Target, a DUF2249 domain-containing protein from a Flavobacteriales bacterium: MALAFKRVDIRGLSSKLATEKLVSSLNNRKKDEPLWLIDDKEPLDCYAYLIQENYLFETFIMSSREYRVFVGWSYN

Starting antibody Fv, with each chain numbered sequentially: VH: QVQLVQSGAEVKKPGSSVKVSCKASGGSFRNYGISWVRQAPGQGLEWMGGILIILGKINYAQKFQGRVTITADESTSTAYMELSSLRSEDTAVYYCARHLLKILFLPFWGQGTLVTVSS VL: DIVMTQSPDSLAVSLGERATINCKSSQSLLDSFLDLIMLAWYQQKPGQPPKLLIYWASIRASGVPDRFSGSGSGTDFTLTISSLQAEDVAVYYCQQAITTPLTFGQGTKVEIK

All structures and outcomes described here were predicted by a model, and none was tested experimentally.

## Variant 1

VH p.Leu100Arg with VH p.Leu101Trp ranked lower than the starting design. VH Leu100 had rested against target Glu58, Phe60 and Phe70, and VH Leu101 against target Trp73. The variant could not be placed reliably. A charge beside two phenylalanines or the bulk of tryptophan may have been responsible.

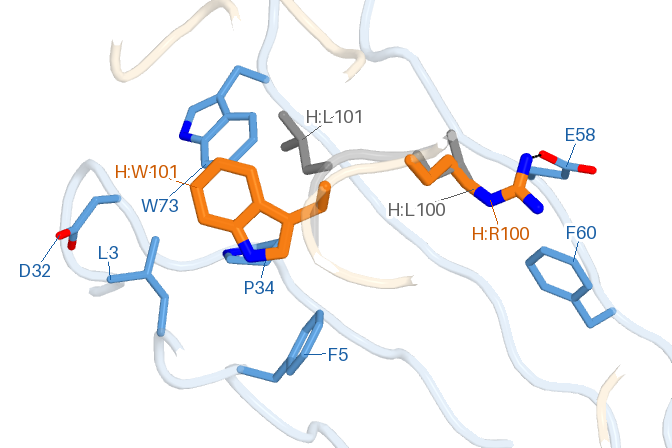
VH p.Leu100Arg and p.Leu101Trp near target Glu58, Phe60 and Trp73, with old side chains gray, new ones orange and target residues blue. The close-ups each come from a single predicted structure, whose polar contacts are dashed; the text follows the consensus of the predictions, so the two can differ.

## Variant 2

Combining VH p.Tyr32Trp and VH p.Leu100Gly was predicted to diminish binding. VH Tyr32 had contacted target Leu56, while glycine removed the side chain that met target Phe60 and Phe70. Lost hydrophobic contact was a plausible cause, but the new arrangement was uncertain and either swap could have contributed.

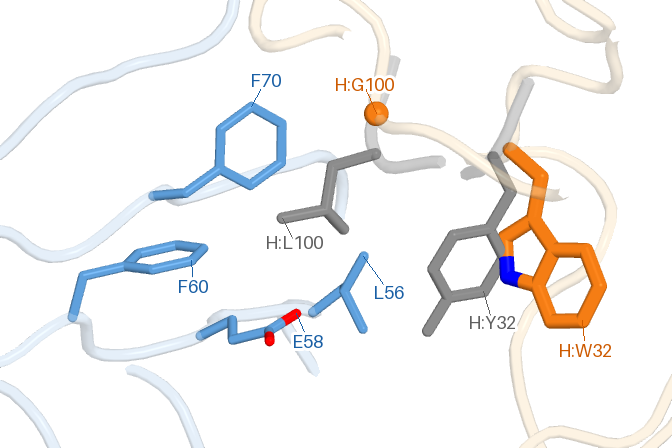
VH p.Tyr32Trp and p.Leu100Gly overlaid on the earlier pose, near target Leu56, Phe60 and Phe70.

## Variant 3

VH p.Leu101Ile ranked higher and became the incumbent. Like leucine, isoleucine lay against target Trp73, but the binder shifted and VL Phe33 lost contact with target Arg7. Branching nearer the backbone may have seated the loop differently; the contacts alone did not explain the gain.

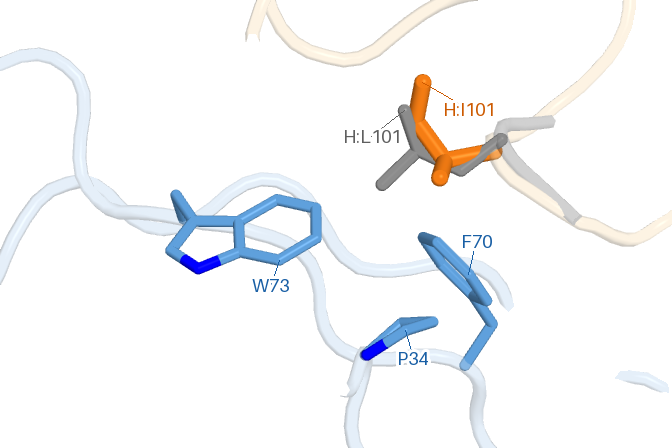
VH p.Leu101Ile with target Pro34, Phe70 and Trp73.

## Variant 4

With VL p.Leu34Tyr, the design ranked far worse than the incumbent. In CDR-L1, Leu34 had touched target Phe5 and hydrogen-bonded through its backbone to target Arg68. No dependable complex emerged with tyrosine, suggesting that this design accommodated the larger ring poorly.

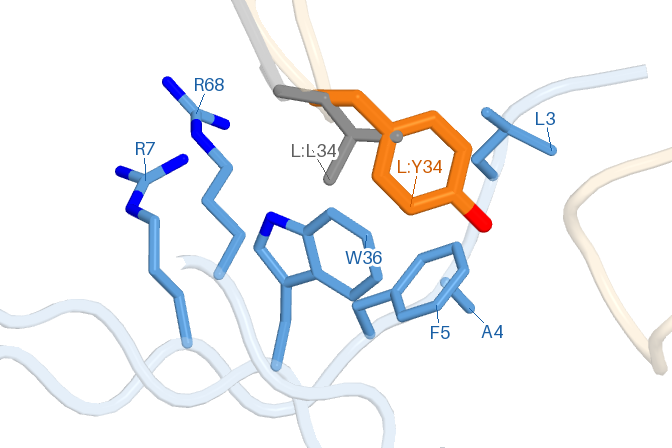
VL p.Leu34Tyr overlaid on the earlier pose, near target Phe5, Trp36 and Arg68.

## Variant 5

VH p.Lys102Arg plus VL p.Met38Phe greatly underperformed in silico. VH Lys102 had lain against target Phe5 and Pro34, whereas VL Met38 had no persistent target contact in the incumbent. Both swaps added bulk, but the variant's placement was too uncertain to show whether crowding mattered.

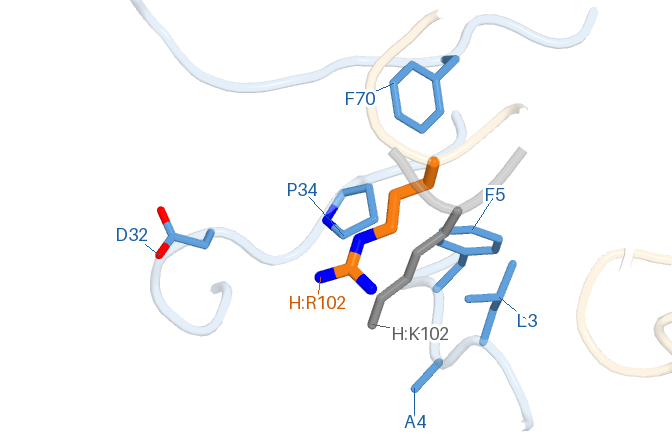
VH p.Lys102Arg with target Phe5, Asp32 and Pro34.

## Variant 6

VH p.Ser28Ile and VH p.Ile54Val left the ranking essentially unchanged and were not retained. The new side chains kept their predecessors' partners, target Tyr75 and Trp73 respectively, which fitted the neutral result. The binder moved, and VL Phe33 regained contact with target Arg7.

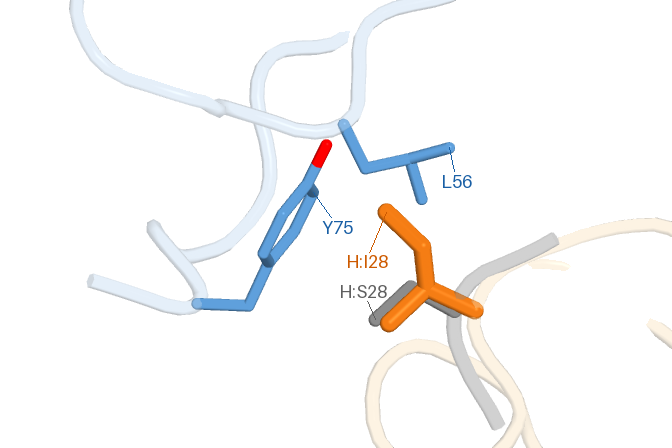
VH p.Ser28Ile with target Leu56 and Tyr75.

## Variant 7

Paired with VL p.Ile98Trp, VH p.Lys102Arg ranked far lower. VL Ile98, in CDR-L3, had made no consistent target contact, and the new complex was unresolved. Arginine was shared with variant 5, hinting that its broad, charged end was unwelcome near target Phe5 and Pro34, although it was not tested alone.

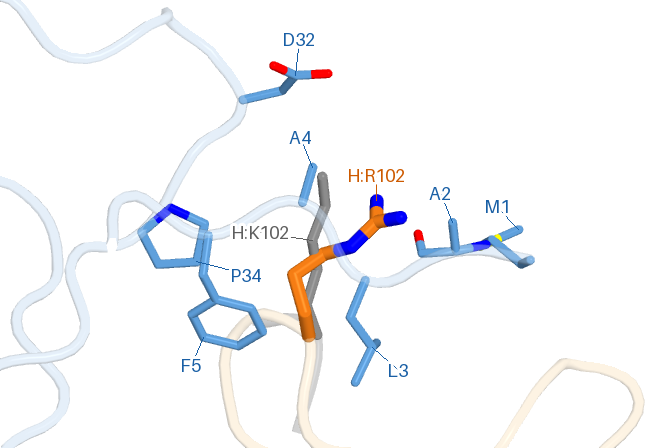
VH p.Lys102Arg overlaid on the earlier pose, near target Phe5, Asp32 and Pro34.

## Variant 8

Together, VH p.Ser28Met and VL p.Phe33Asp were predicted to boost binding, and both entered the incumbent. VH Ser28 had met only target Tyr75; in a shifted pose, the longer methionine also reached target Asn54 and Leu56. VL position 33 traded contact with target Phe5 for a glancing approach to target Arg7. Added nonpolar contact or charge complementarity could have helped, but their contributions were not separated.

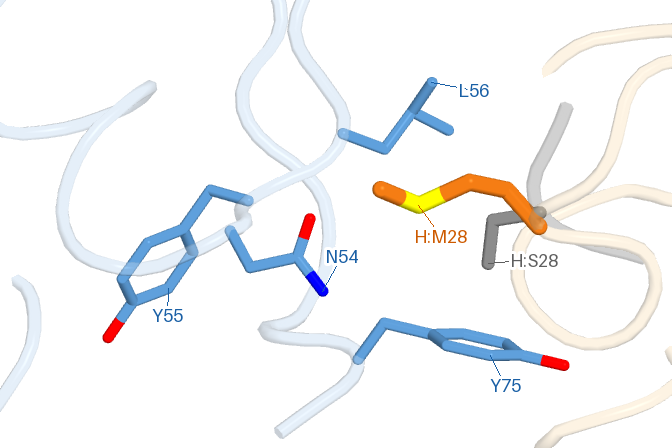
VH p.Ser28Met with target Asn54, Leu56 and Tyr75.

## Variant 9

The variant carrying VL p.Asp31Phe and VL p.Leu34Phe ranked far worse. VL Asp31 had lacked a stable target partner, while VL Leu34 had engaged target Phe5, Trp36 and Arg68. Two added rings may have disturbed CDR-L1, though no trustworthy geometry was obtained.

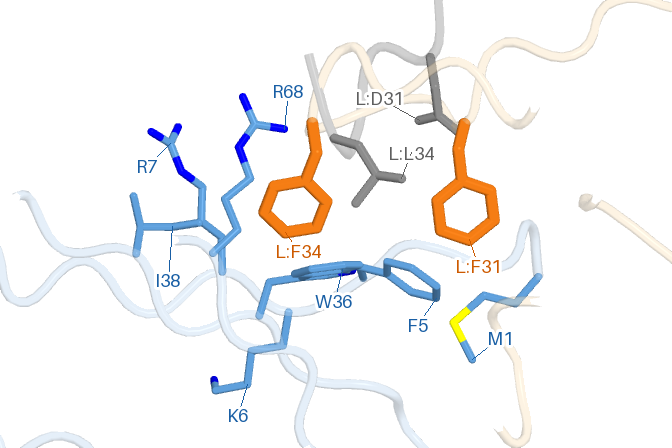
VL p.Asp31Phe and p.Leu34Phe with target Phe5, Trp36 and Arg68.

## Variant 10

VL p.Leu34Tyr, repeated on the newer incumbent, was predicted to diminish binding sharply. Leucine had sat against target Phe5 and Trp36, with a backbone hydrogen bond to target Arg68. The tyrosine variant again could not be positioned with confidence, so the swaps of variant 8 had not made it acceptable.

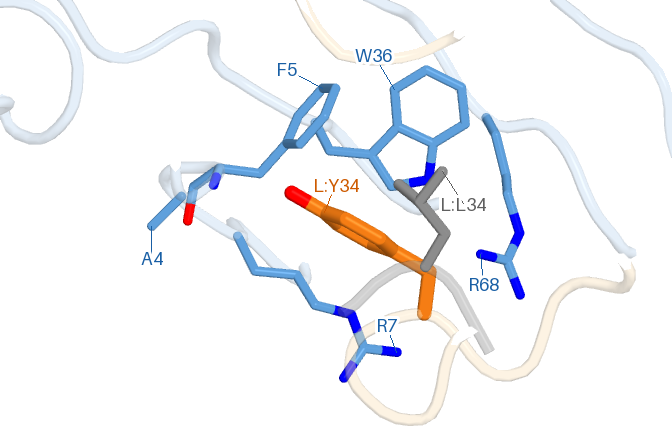
VL p.Leu34Tyr overlaid on the earlier pose, beside target Phe5, Trp36 and Arg68.

## Variant 11

VL p.Ile98Tyr ranked about level with the incumbent and was not kept. Isoleucine had only grazed target Met1, and tyrosine only grazed target Leu3, so neither appeared to contribute much.

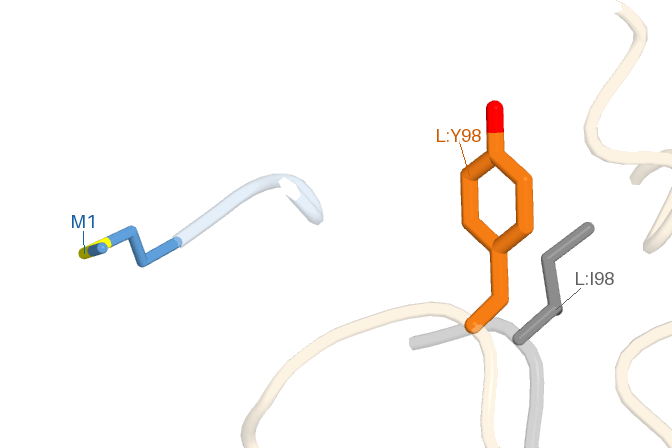
VL p.Ile98Tyr with target Met1.

## Variant 12

VH p.Lys102Gly far outperformed the incumbent in silico and replaced it. Lysine had leaned on target Phe5, whereas glycine merely brushed target Leu3 and Phe5. Elsewhere, VH Lys57 gained a salt bridge to target Asp32, VL Thr100 gained a hydrogen bond to the backbone of target Met1, and VH Ile103 exchanged target Phe5 for Phe60. Removing a long, charged side chain from nonpolar surroundings, or freeing the CDR-H3 backbone, probably let other residues settle against the target.

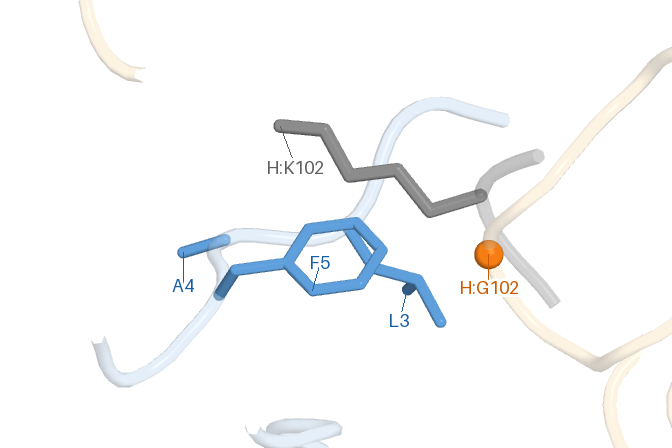
VH p.Lys102Gly with target Leu3, Ala4 and Phe5.

## Variant 13

The combination of VH p.Leu52Phe, VL p.Leu34Tyr and VL p.Ala61Lys ranked better and was carried forward. VH Phe52 kept leucine's contact with target Met1 and added target Leu3. VL Tyr34 preserved the contacts with target Phe5, Trp36 and Arg68 and added a hydrogen bond to the backbone of target Phe5. VL position 61 had no lasting target contact before or after. VH Ile103 regained target Phe5 and VL Leu36 met target Trp36, while VH Leu100 lost target Leu56.

Tyrosine's effect therefore seemed to depend on context. VH Gly102 or the accompanying swaps may have allowed it to fit, but no single swap could be credited.

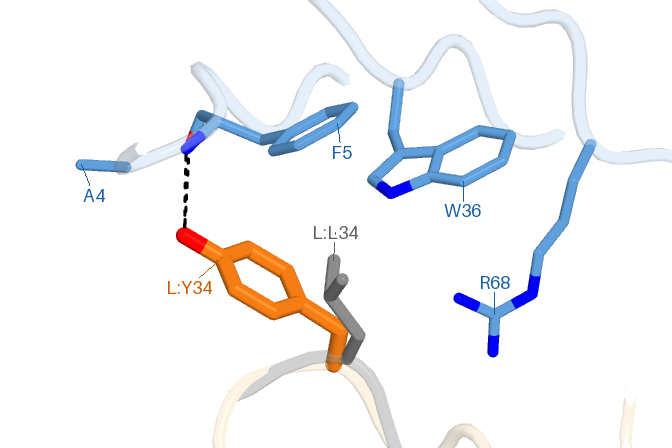
VL p.Leu34Tyr with target Phe5, Trp36 and Arg68.

## Variant 14

Three reversions, VH p.Phe52Leu, p.Ile101Leu and p.Gly102Lys, together ranked far lower. VH Phe52 had covered target Met1 and Leu3, VH Ile101 had met target Trp73, and VH Gly102 had skimmed target Leu3 and Phe5. The variant had no reliable placement, consistent with VL Tyr34 depending on at least one of these residues.

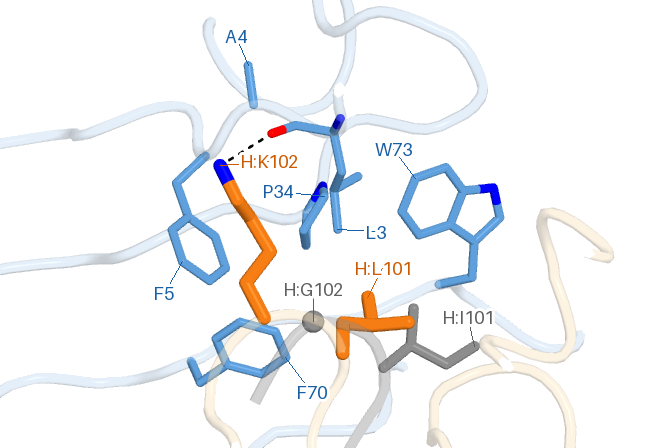
VH p.Ile101Leu and p.Gly102Lys with target Leu3, Phe5 and Trp73.

## Variant 15

On its own, VH p.Tyr32Trp underperformed in silico. Both rings contacted target Leu56. Nearby, VH Met28 gained target Asn54 and Tyr55, and VH Asn31 gained packing against target Trp73. However, VH Leu55 lost target Trp73, and the salt bridge from VH Lys57 to target Asp32 disappeared. The CDR-H2 losses may have outweighed the CDR-H1 gains.

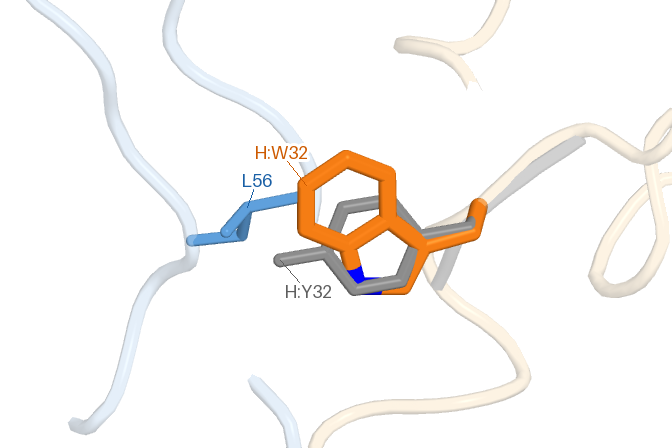
VH p.Tyr32Trp with target Leu56.

## Variant 16

VH p.Asn31Ile was predicted to diminish binding greatly. Asparagine had touched target Leu56 and hydrogen-bonded to the backbone of target Trp73. An isoleucine side chain cannot form such a bond, a likely explanation, although the variant's own contacts could not be established.

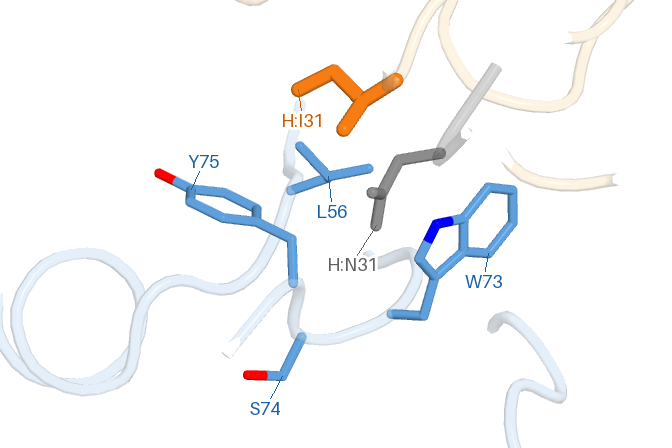
VH p.Asn31Ile with target Leu56, Trp73 and Tyr75.

## Variant 17

With VH p.Met28Ile, VH p.Phe52Leu and VL p.Tyr34Pro, the design ranked worse. VH Ile28 kept target Tyr75 but lost target Leu56, while VH Leu52 still reached target Met1 and Leu3. VL Pro34 held none of tyrosine's contacts with target Phe5, Trp36 and Arg68. VH Leu104 gained target Met1, and VH Ile103 lost target Phe5. Proline, which constrains the backbone and lacks tyrosine's reach, was a plausible but unisolated cause.

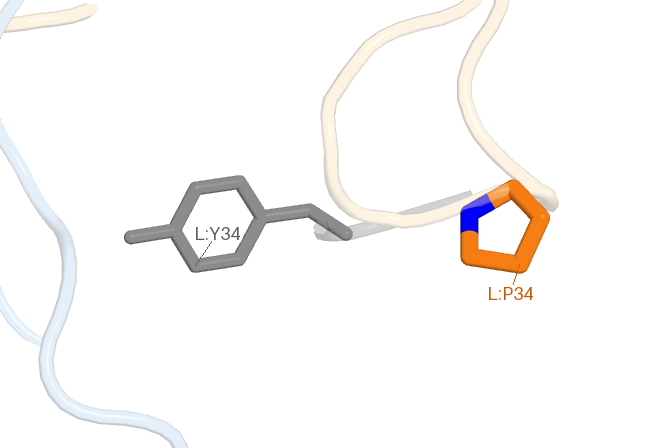
VL p.Tyr34Pro, with the old binder overlaid on the new pose and no target residue near enough to draw.

## The resulting design and the target's preferences

Variant 13 was the best design overall and ranked far higher than the start. It carried VH p.Ser28Met, p.Leu52Phe, p.Leu101Ile and p.Lys102Gly, with VL p.Phe33Asp, p.Leu34Tyr and p.Ala61Lys.

Final sequence: VH: QVQLVQSGAEVKKPGSSVKVSCKASGGMFRNYGISWVRQAPGQGLEWMGGIFIILGKINYAQKFQGRVTITADESTSTAYMELSSLRSEDTAVYYCARHLIGILFLPFWGQGTLVTVSS VL: DIVMTQSPDSLAVSLGERATINCKSSQSLLDSDYDLIMLAWYQQKPGQPPKLLIYWASIRKSGVPDRFSGSGSGTDFTLTISSLQAEDVAVYYCQQAITTPLTFGQGTKVEIK

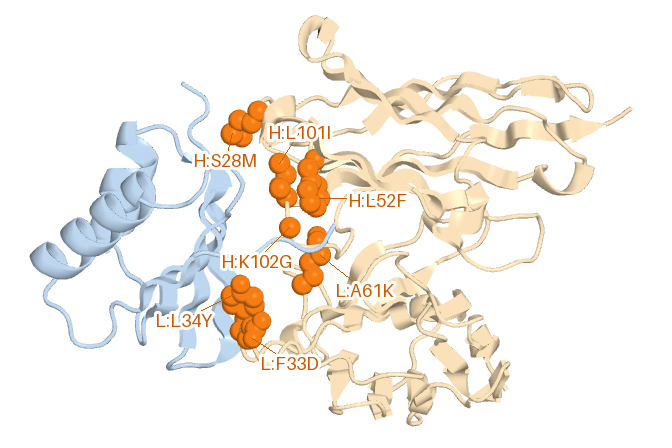
The final complex, with the target pale blue, the binder pale orange and side chains that differ from the start as orange spheres.

The predictions favored nonpolar coverage of the target's aromatic-rich strands. In the confidently modelled final interface, VH Leu100 and Ile103 and VL Leu36, Tyr55 and Trp56 together covered target Trp36, Phe60 and Phe70. Isoleucine was preferred to leucine at VH 101, against target Trp73. A long methionine at VH 28, beside target Leu56 and Tyr75, and phenylalanine at VH 52, beside target Met1 and Leu3, each belonged to a favored combination.

The largest predicted gain came from glycine at VH 102. The favored polar contacts were VH Asn31 to the backbone of target Trp73, VH Lys57 to target Asp32, and the backbone of VL 34 to target Arg68. Tyrosine at VL 34 was favored only alongside VH Phe52, Ile101 and Gly102; in earlier designs, leucine fared far better.

The predictions disfavored long basic side chains at VH 102, isoleucine at VH 31 and tryptophan at VH 32. Combined swaps also argued, less directly, against arginine or glycine at VH 100 and phenylalanine or proline at VL 34.